The target is the T9SS type A sorting domain-containing protein from Ignavibacteria bacterium, and the binder is a nanobody.

Target sequence: MSVDEHSIAASPLPTLRLLPNPATGSVRVETGGAEIATVNVVDILGKVLDVPRSGATLDTSMLPAGMYVVMARVNNAVMSAMLMICNP

Starting binder sequence: QVQLVESGGGLVQAGDSLRLSCAASGLTSSILFMGWFRQAPGREREFVASIFWSTGTAYGTDSVKGRFAISRDNAKNTMYLQMNSLKPEDTAVYYCAAFDMVDDFSLKSYWGQGTQVTVSS

Backbone model:
Amino acid sequence: MSVDEHSIAASPLPTLRLLPNPATGSVRVETGGAEIATVNVVDILGKVLDVPRSGATLDTSMLPAGMYVVMARVNNAVMSAMLMICNP
Amino acid sequence: QVQLVESGGGLVQAGDSLRLSCAASGLTSSILFMGWFRQAPGREREFVASIFWSTGTAYGTDSVKGRFAISRDNAKNTMYLQMNSLKPEDTAVYYCAAFDMVDDFSLKSYWGQGTQVTVSS
């Protein structure tokens, strides 16, 4: 008898809004006015990147072109979205 | 343990279509999204398309927009990539990947072994 992993119904995560996306040098995290407690930017290998933030704006100018995941805590909820970086 | 198996690759002519499949097993309830990446010889692996597992929202890179479509079958834990109007530039090994949120701010990626797609002119 094979050991099956127990399935737990997936809980959807709210989708974070990012503008612009794709981004070339900065991106704004849109929350409808809710305060952003923390933000992580993560590459496709799972590495948390050091991305400067001022309020709702992330400075992505040093990120290589590619796909990233942005995760943020807003009003005690974790929200996420894909972020595409296009470099000139 | 998460396992991803790609299938559906092959040799086709320009203008043809292919449908890639990615069968997933061992996915957890914390799965965030799955995606397709490709790598041509001598080039870096590049993003092709992805789909958020909870919502079905899809994203695709500009070079494939309008030609490729990503979809899922949650009952089978399978993701698909429908590739239409194939070009020689689409020749690559295609990988599926799954991205699992381990905690609030950590992401773990899982990768398949890849399936070769070759488009002759």

The labels of better and worse in this text come from computed interfaces, not from measured affinities, and the structures are computed too. Residues are numbered sequentially along each chain.

The first round makes two substitutions in the binder: F to H at position 33, in CDR1, and D to N at position 104, in CDR3. In the starting design, F33 lies against the target's M67, V69 and M82, three hydrophobic strand residues, while D104 has no lasting contact. The double variant is a poorer predicted binder, so the starting design remains the incumbent. The model does not settle on a placement for either new side chain. H is smaller and more polar than F, which probably suits this greasy patch less well, but the pair was tested together and the blame cannot be divided.

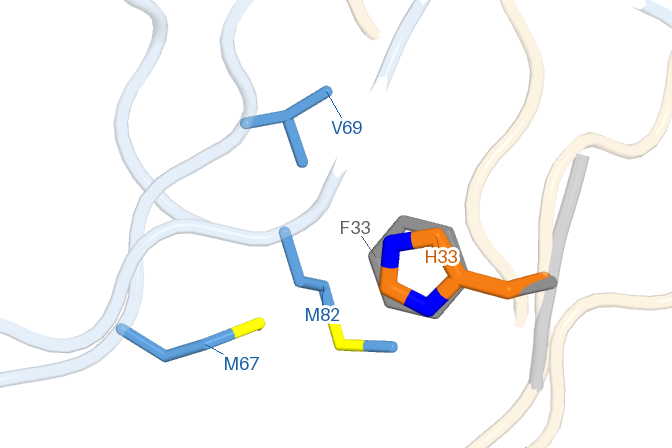
Close-up of F to H at position 33, laid onto the incumbent's pose, with the old side chain gray, the new one orange, and target residues M67, V69 and M82 blue. These views use one predicted model apiece and draw its polar contacts as dashes; a bond that most other predictions lack is treated as absent in the text.

The next round tries S to I at position 29, also in CDR1. S29 makes no lasting contact with the target. Computed binding stays level, and the incumbent is kept. I29 finds no steady partner either, so the added hydrophobic bulk probably has nothing to bury itself against.

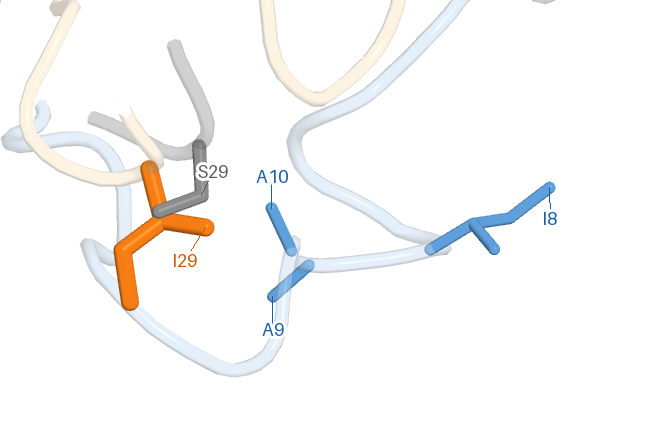
Close-up of S to I at position 29, with target residues I8, A9 and A10.

Attention moves to CDR3, with F to H at position 105. F105 lies over the target's N40, M71, A72 and R73, and its backbone hydrogen-bonds to N40. Predicted binding is essentially unchanged, and the incumbent stands. The model gives H105 no dependable position, so the contacts cannot say how the loss of F is absorbed.

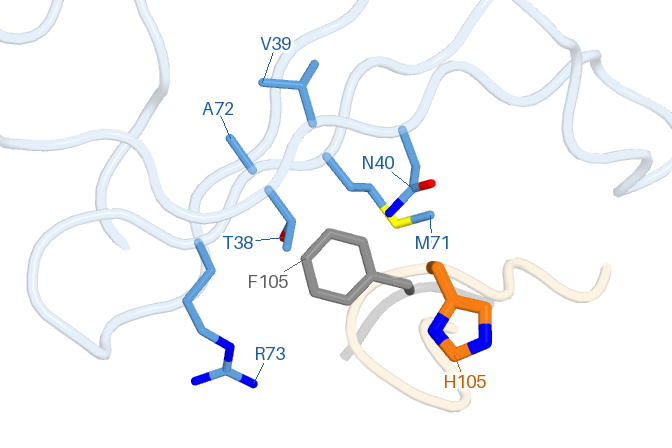
Close-up of F to H at position 105, with target residues T38, V39, N40, M71, A72 and R73.

Position 33 returns with a different substitution, F to Y. The residue being replaced still sits on M67, V69 and M82. This time predicted binding is stronger, and the Y33 design becomes the incumbent. Y33 keeps V69 and M82 but gives up M67. The whole pose shifts: F99 gains L45, L107 gains G46, and W111 loses I44. Y preserves the aromatic ring and adds a polar hydroxyl, a plausible fit for a patch with polar groups nearby, though these contacts alone do not account for the gain.

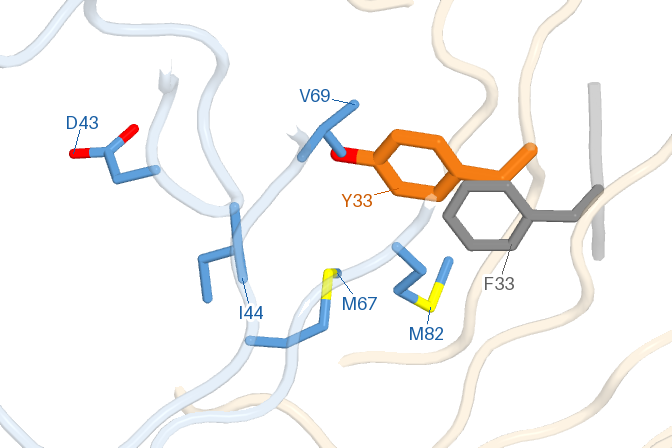
Close-up of F to Y at position 33, with target residues D43, I44, M67, V69 and M82.

Now L becomes N at position 107, in CDR3. In the incumbent, L107 is packed among the target's V42, G46 and M71. The substitution is computed to be strongly unfavorable, and the incumbent is unchanged. N107 has no reliable placement. The likely reason is polarity: N's amide is poorly matched to a mostly hydrophobic surface that L covers well.

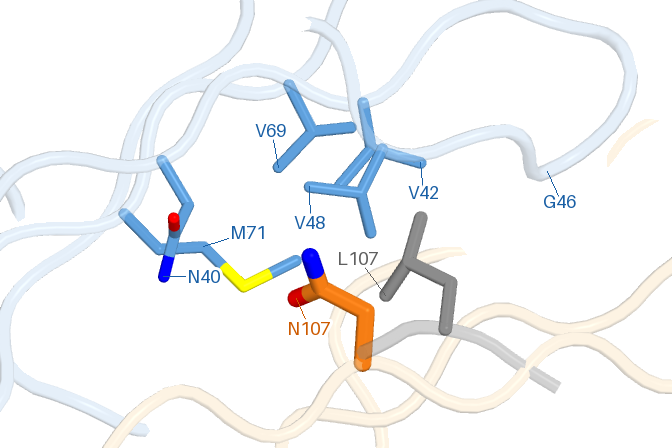
Close-up of L to N at position 107, with target residues N40, V42, G46, V48, V69 and M71.

Two substitutions come together in the following round: Y to R at position 33 and F to E at position 105. Y33 rests on V69 and M82. F105 covers T38, N40, M71, A72, R73 and V78, with its backbone still hydrogen-bonded to N40. Computed binding goes down sharply, and the incumbent stays. Neither new side chain is placed with confidence. Both changes put a charge where an aromatic ring met largely hydrophobic neighbors, which probably costs binding, but the round does not show which one matters more.

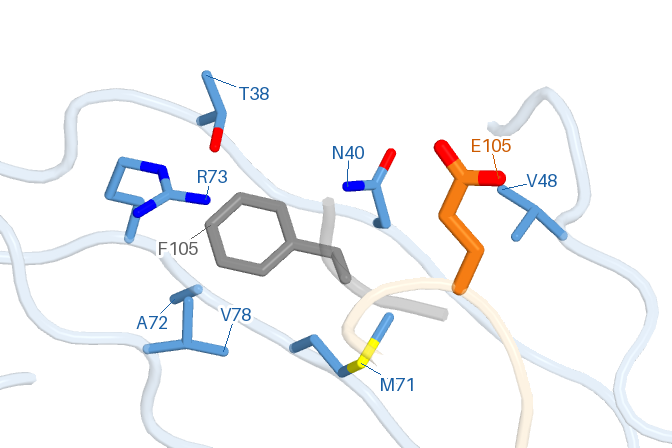
Close-up of F to E at position 105, with target residues T38, N40, V48, M71, A72, R73 and V78.

Position 29 is tried again, now S to V. S29 only grazes the target's L13. The variant is predicted to bind about as well as the incumbent, which is retained. V29 brushes S11 and P12 instead, and L32 loses its contact with M71. A small hydrophobic side chain at this fringe seems to have too little surface to work with.

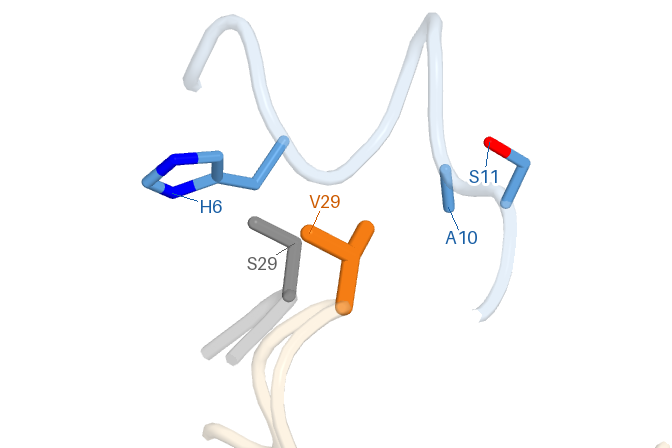
Close-up of S to V at position 29, with target residues H6, A10 and S11.

At position 109, near the end of CDR3, S is replaced by T. S109 has no lasting contact in the incumbent. The change leaves predicted binding where it was, and the incumbent holds. Yet T109 does engage the target, touching I44 and hydrogen-bonding to its backbone. As the pose shifts, Y33 gains A81, including a hydrogen bond to its backbone, and F47 gains M84, while L32 loses M71 and S80 and F52 loses A81. Gains and losses may simply offset each other.

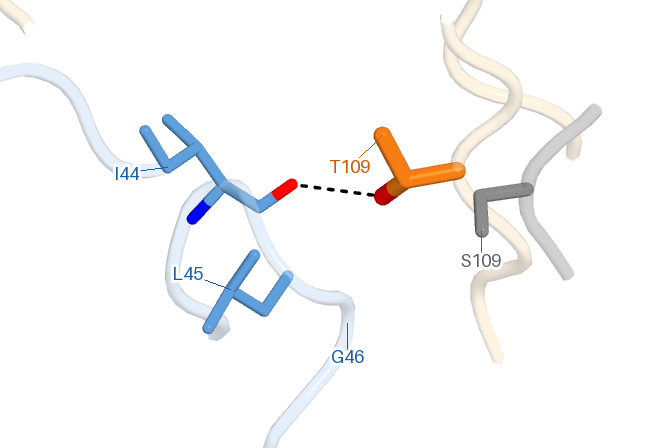
Close-up of S to T at position 109, with target residues I44, L45 and G46.

The next round pairs F to M at position 52, in CDR2, with M to R at position 101, in CDR3. F52 lies on the target's S80, A81 and M82; M101 touches L13, M71 and V78. The double variant is a far better predicted binder and becomes the incumbent. M52 merely skims T15, while R101 keeps L13 and M71. Elsewhere, Y33 gains a hydrogen bond to S80, F47 gains M84, and F99 trades L45 for M67; L32 loses M71 and S80. The local contacts do not explain so large a gain, and the two substitutions cannot be credited separately.

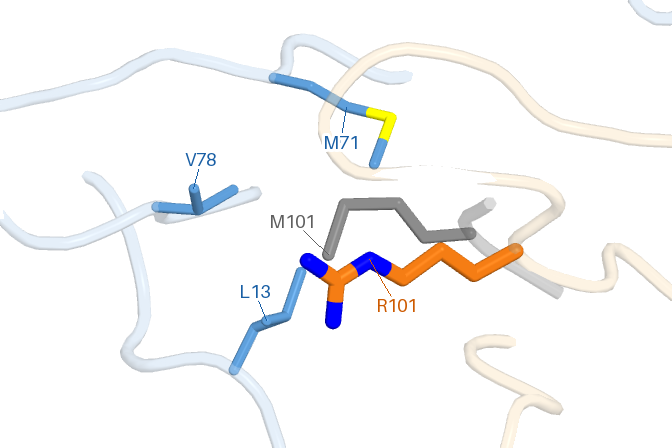
Close-up of M to R at position 101, with target residues L13, M71 and V78.

Two CDR3 residues change next: F to I at position 99 and D to N at position 104. F99 sits against I44 and M67. D104 now forms a salt bridge with the target's R73 and also touches V78. Predicted binding is much weaker, so the incumbent remains. Neither replacement has a trustworthy placement. N lacks the negative charge a salt bridge needs, and I lacks F's aromatic ring; either loss, or both, could be responsible.

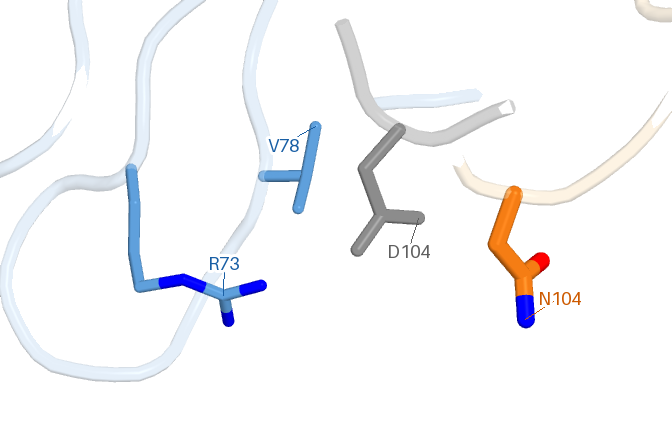
Close-up of D to N at position 104, laid onto the incumbent's pose, with target residues R73 and V78.

Another CDR3 pair follows: D to F at position 103 and S to V at position 106. Both original residues make only glancing contact with M71. Together the substitutions are computed to be unfavorable, and the incumbent is kept. F103 finds no steady partner, V106 still only grazes M71, and the backbone hydrogen bond from F105 to N40 disappears. The added hydrophobic bulk appears to gain no surface of its own while disturbing a useful neighbor.

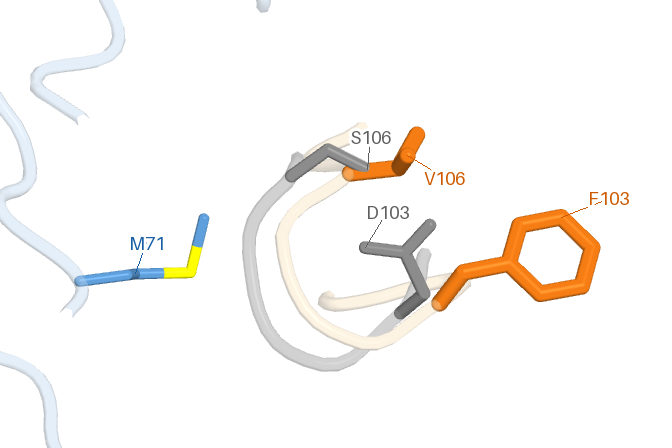
Close-up of D to F at position 103 and S to V at position 106, with target residue M71.

Position 109 is revisited with S to V. In the present incumbent, S109 hydrogen-bonds to the backbone of I44 and lies against L45. Computed binding goes up, and the V109 design is the new incumbent. V109 gives up that hydrogen bond but covers both I44 and L45; F99 gains V69, and W111 gains a hydrogen bond to the backbone of I44. A compact hydrophobic side chain probably suits these two hydrophobic loop residues better than a small polar one.

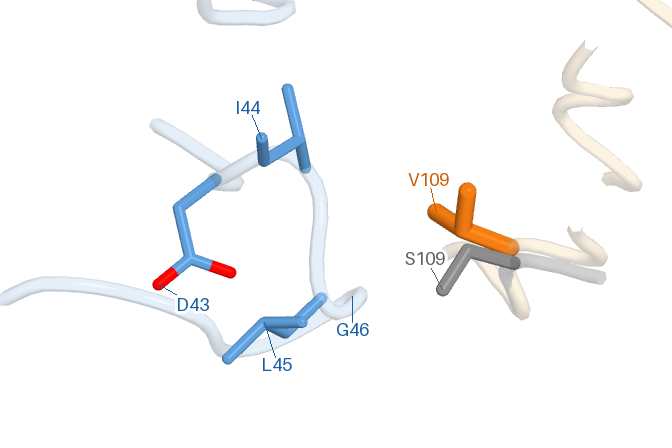
Close-up of S to V at position 109, with target residues D43, I44, L45 and G46.

Here F becomes L at position 99 and F becomes S at position 105. F99 rests on I44 and V69, while F105 spans T38, N40, M71, A72, R73 and V78 and keeps its backbone hydrogen bond to N40. The variant is a much poorer predicted binder, and the incumbent stays in place. Neither new side chain is confidently positioned. S is probably too small and polar to replace F's broad coverage, though the change at position 99 may contribute.

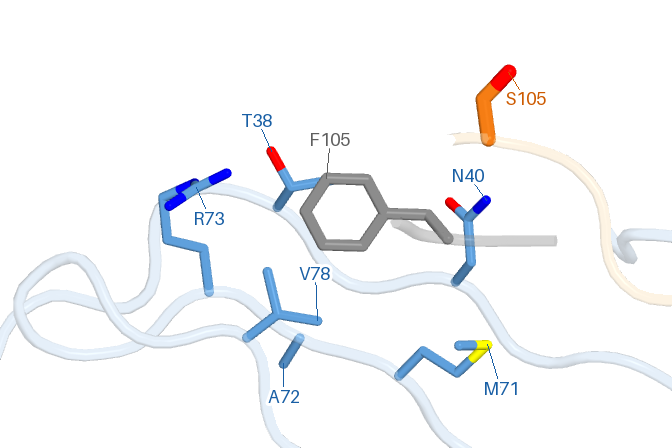
Close-up of F to S at position 105, laid onto the incumbent's pose, with target residues T38, N40, M71, A72, R73 and V78.

Position 105 changes again, now F to L, together with S to Q at position 106. F105 has the same broad contacts as before, and S106 only brushes V48 and M71. Predicted binding is stronger, and this pair is carried forward in a new incumbent. L105 keeps T38, N40, M71, A72, V78 and the backbone hydrogen bond, losing only R73. Q106 still just grazes M71; R101 gains V78 as D104 loses it. L is smaller than F but still hydrophobic, which probably lets it hold this surface, though Q106 may share the credit.

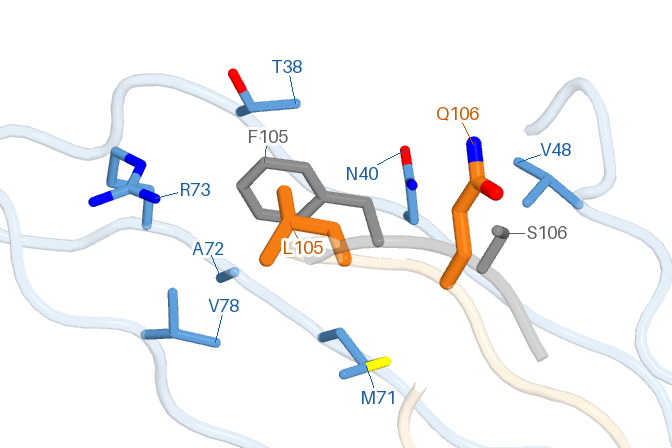
Close-up of F to L at position 105 and S to Q at position 106, with target residues T38, N40, V48, M71, A72, R73 and V78.

Y to H at position 33 is tested alone. Y33 now touches V69, A81 and M82 and hydrogen-bonds to both S80 and the backbone of A81. Computed binding falls steeply, and the incumbent is unchanged. H33 keeps the hydrogen bond to S80 and the contacts with A81 and M82, but loses V69 and the bond to A81's backbone. S54 also loses P12, and W111 its hydrogen bond to I44. H's smaller, more polar ring is probably a weaker substitute for Y here.

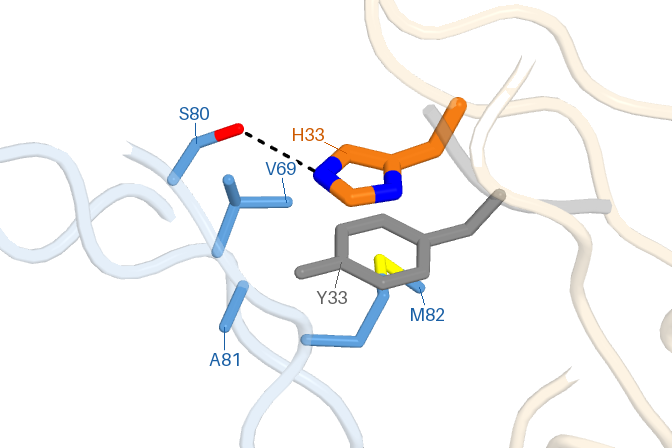
Close-up of Y to H at position 33, with target residues V69, S80, A81 and M82.

The next pair is D to E at position 104 and V to M at position 109. D104 holds its salt bridge with R73, and V109 covers I44 and L45. The result is a far weaker predicted binder, and the incumbent is kept. Locally little seems lost: E104 retains the salt bridge and adds V78, and M109 adds G46. But Y33 loses A81, F99 exchanges I44 for M82, and W111 loses its hydrogen bond to I44. Perhaps the longer side chains crowd their neighbors.

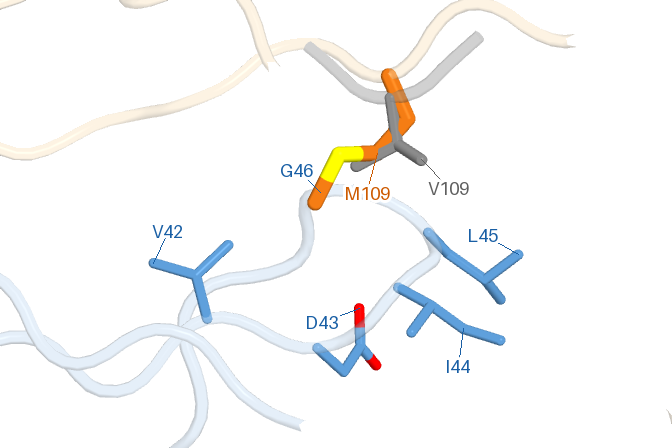
Close-up of V to M at position 109, with target residues V42, D43, I44, L45 and G46.

The best design overall is therefore the incumbent carrying Y33, M52, R101, L105, Q106 and V109, and it is predicted to bind far better than the starting design.

Final binder sequence: QVQLVESGGGLVQAGDSLRLSCAASGLTSSILYMGWFRQAPGREREFVASIMWSTGTAYGTDSVKGRFAISRDNAKNTMYLQMNSLKPEDTAVYYCAAFDRVDDLQLKVYWGQGTQVTVSS

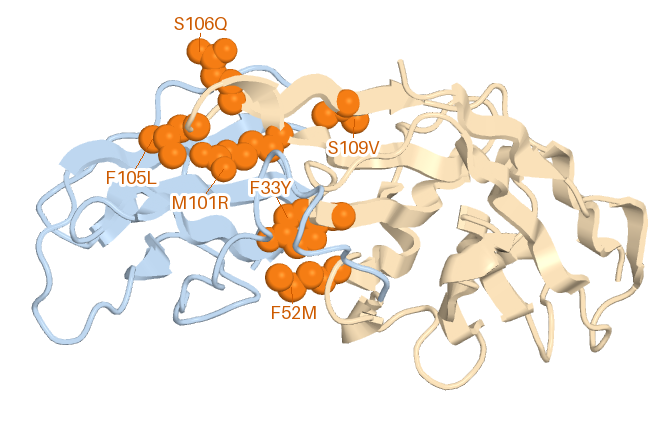
The whole final complex, with the target pale blue, the binder pale orange, and the side chains that differ from the start shown as orange spheres.

What the predictions favor is a largely hydrophobic binder surface with a few well-placed polar contacts. Position 33 wants Y, whose ring meets V69, A81 and M82 while it hydrogen-bonds to S80 and A81's backbone; F is a poorer choice, and H much poorer. Position 107 wants a hydrophobic side chain such as L against V42, V69 and M71, not N. Position 109 favors compact, hydrophobic V over I44 and L45; S and T are weaker choices, and M fared badly, though only alongside E104.

Other lessons carry more doubt. Position 105 seems to need a hydrophobic side chain over T38, N40, M71, A72 and V78: L does well beside Q106, E and S appear only in failing pairs, and H made little difference in an early design. F99 is best kept against I44, M67 and V69, since I and L both appear in much weaker pairs. D104 is worth keeping opposite R73, but E104 shows that a salt bridge alone does not secure strong predicted binding. M52 and R101 succeed as a pair, for reasons the contacts leave open. At position 29, extra hydrophobic bulk brings nothing, and at positions 103 and 106 the bulky pair F and V is best avoided.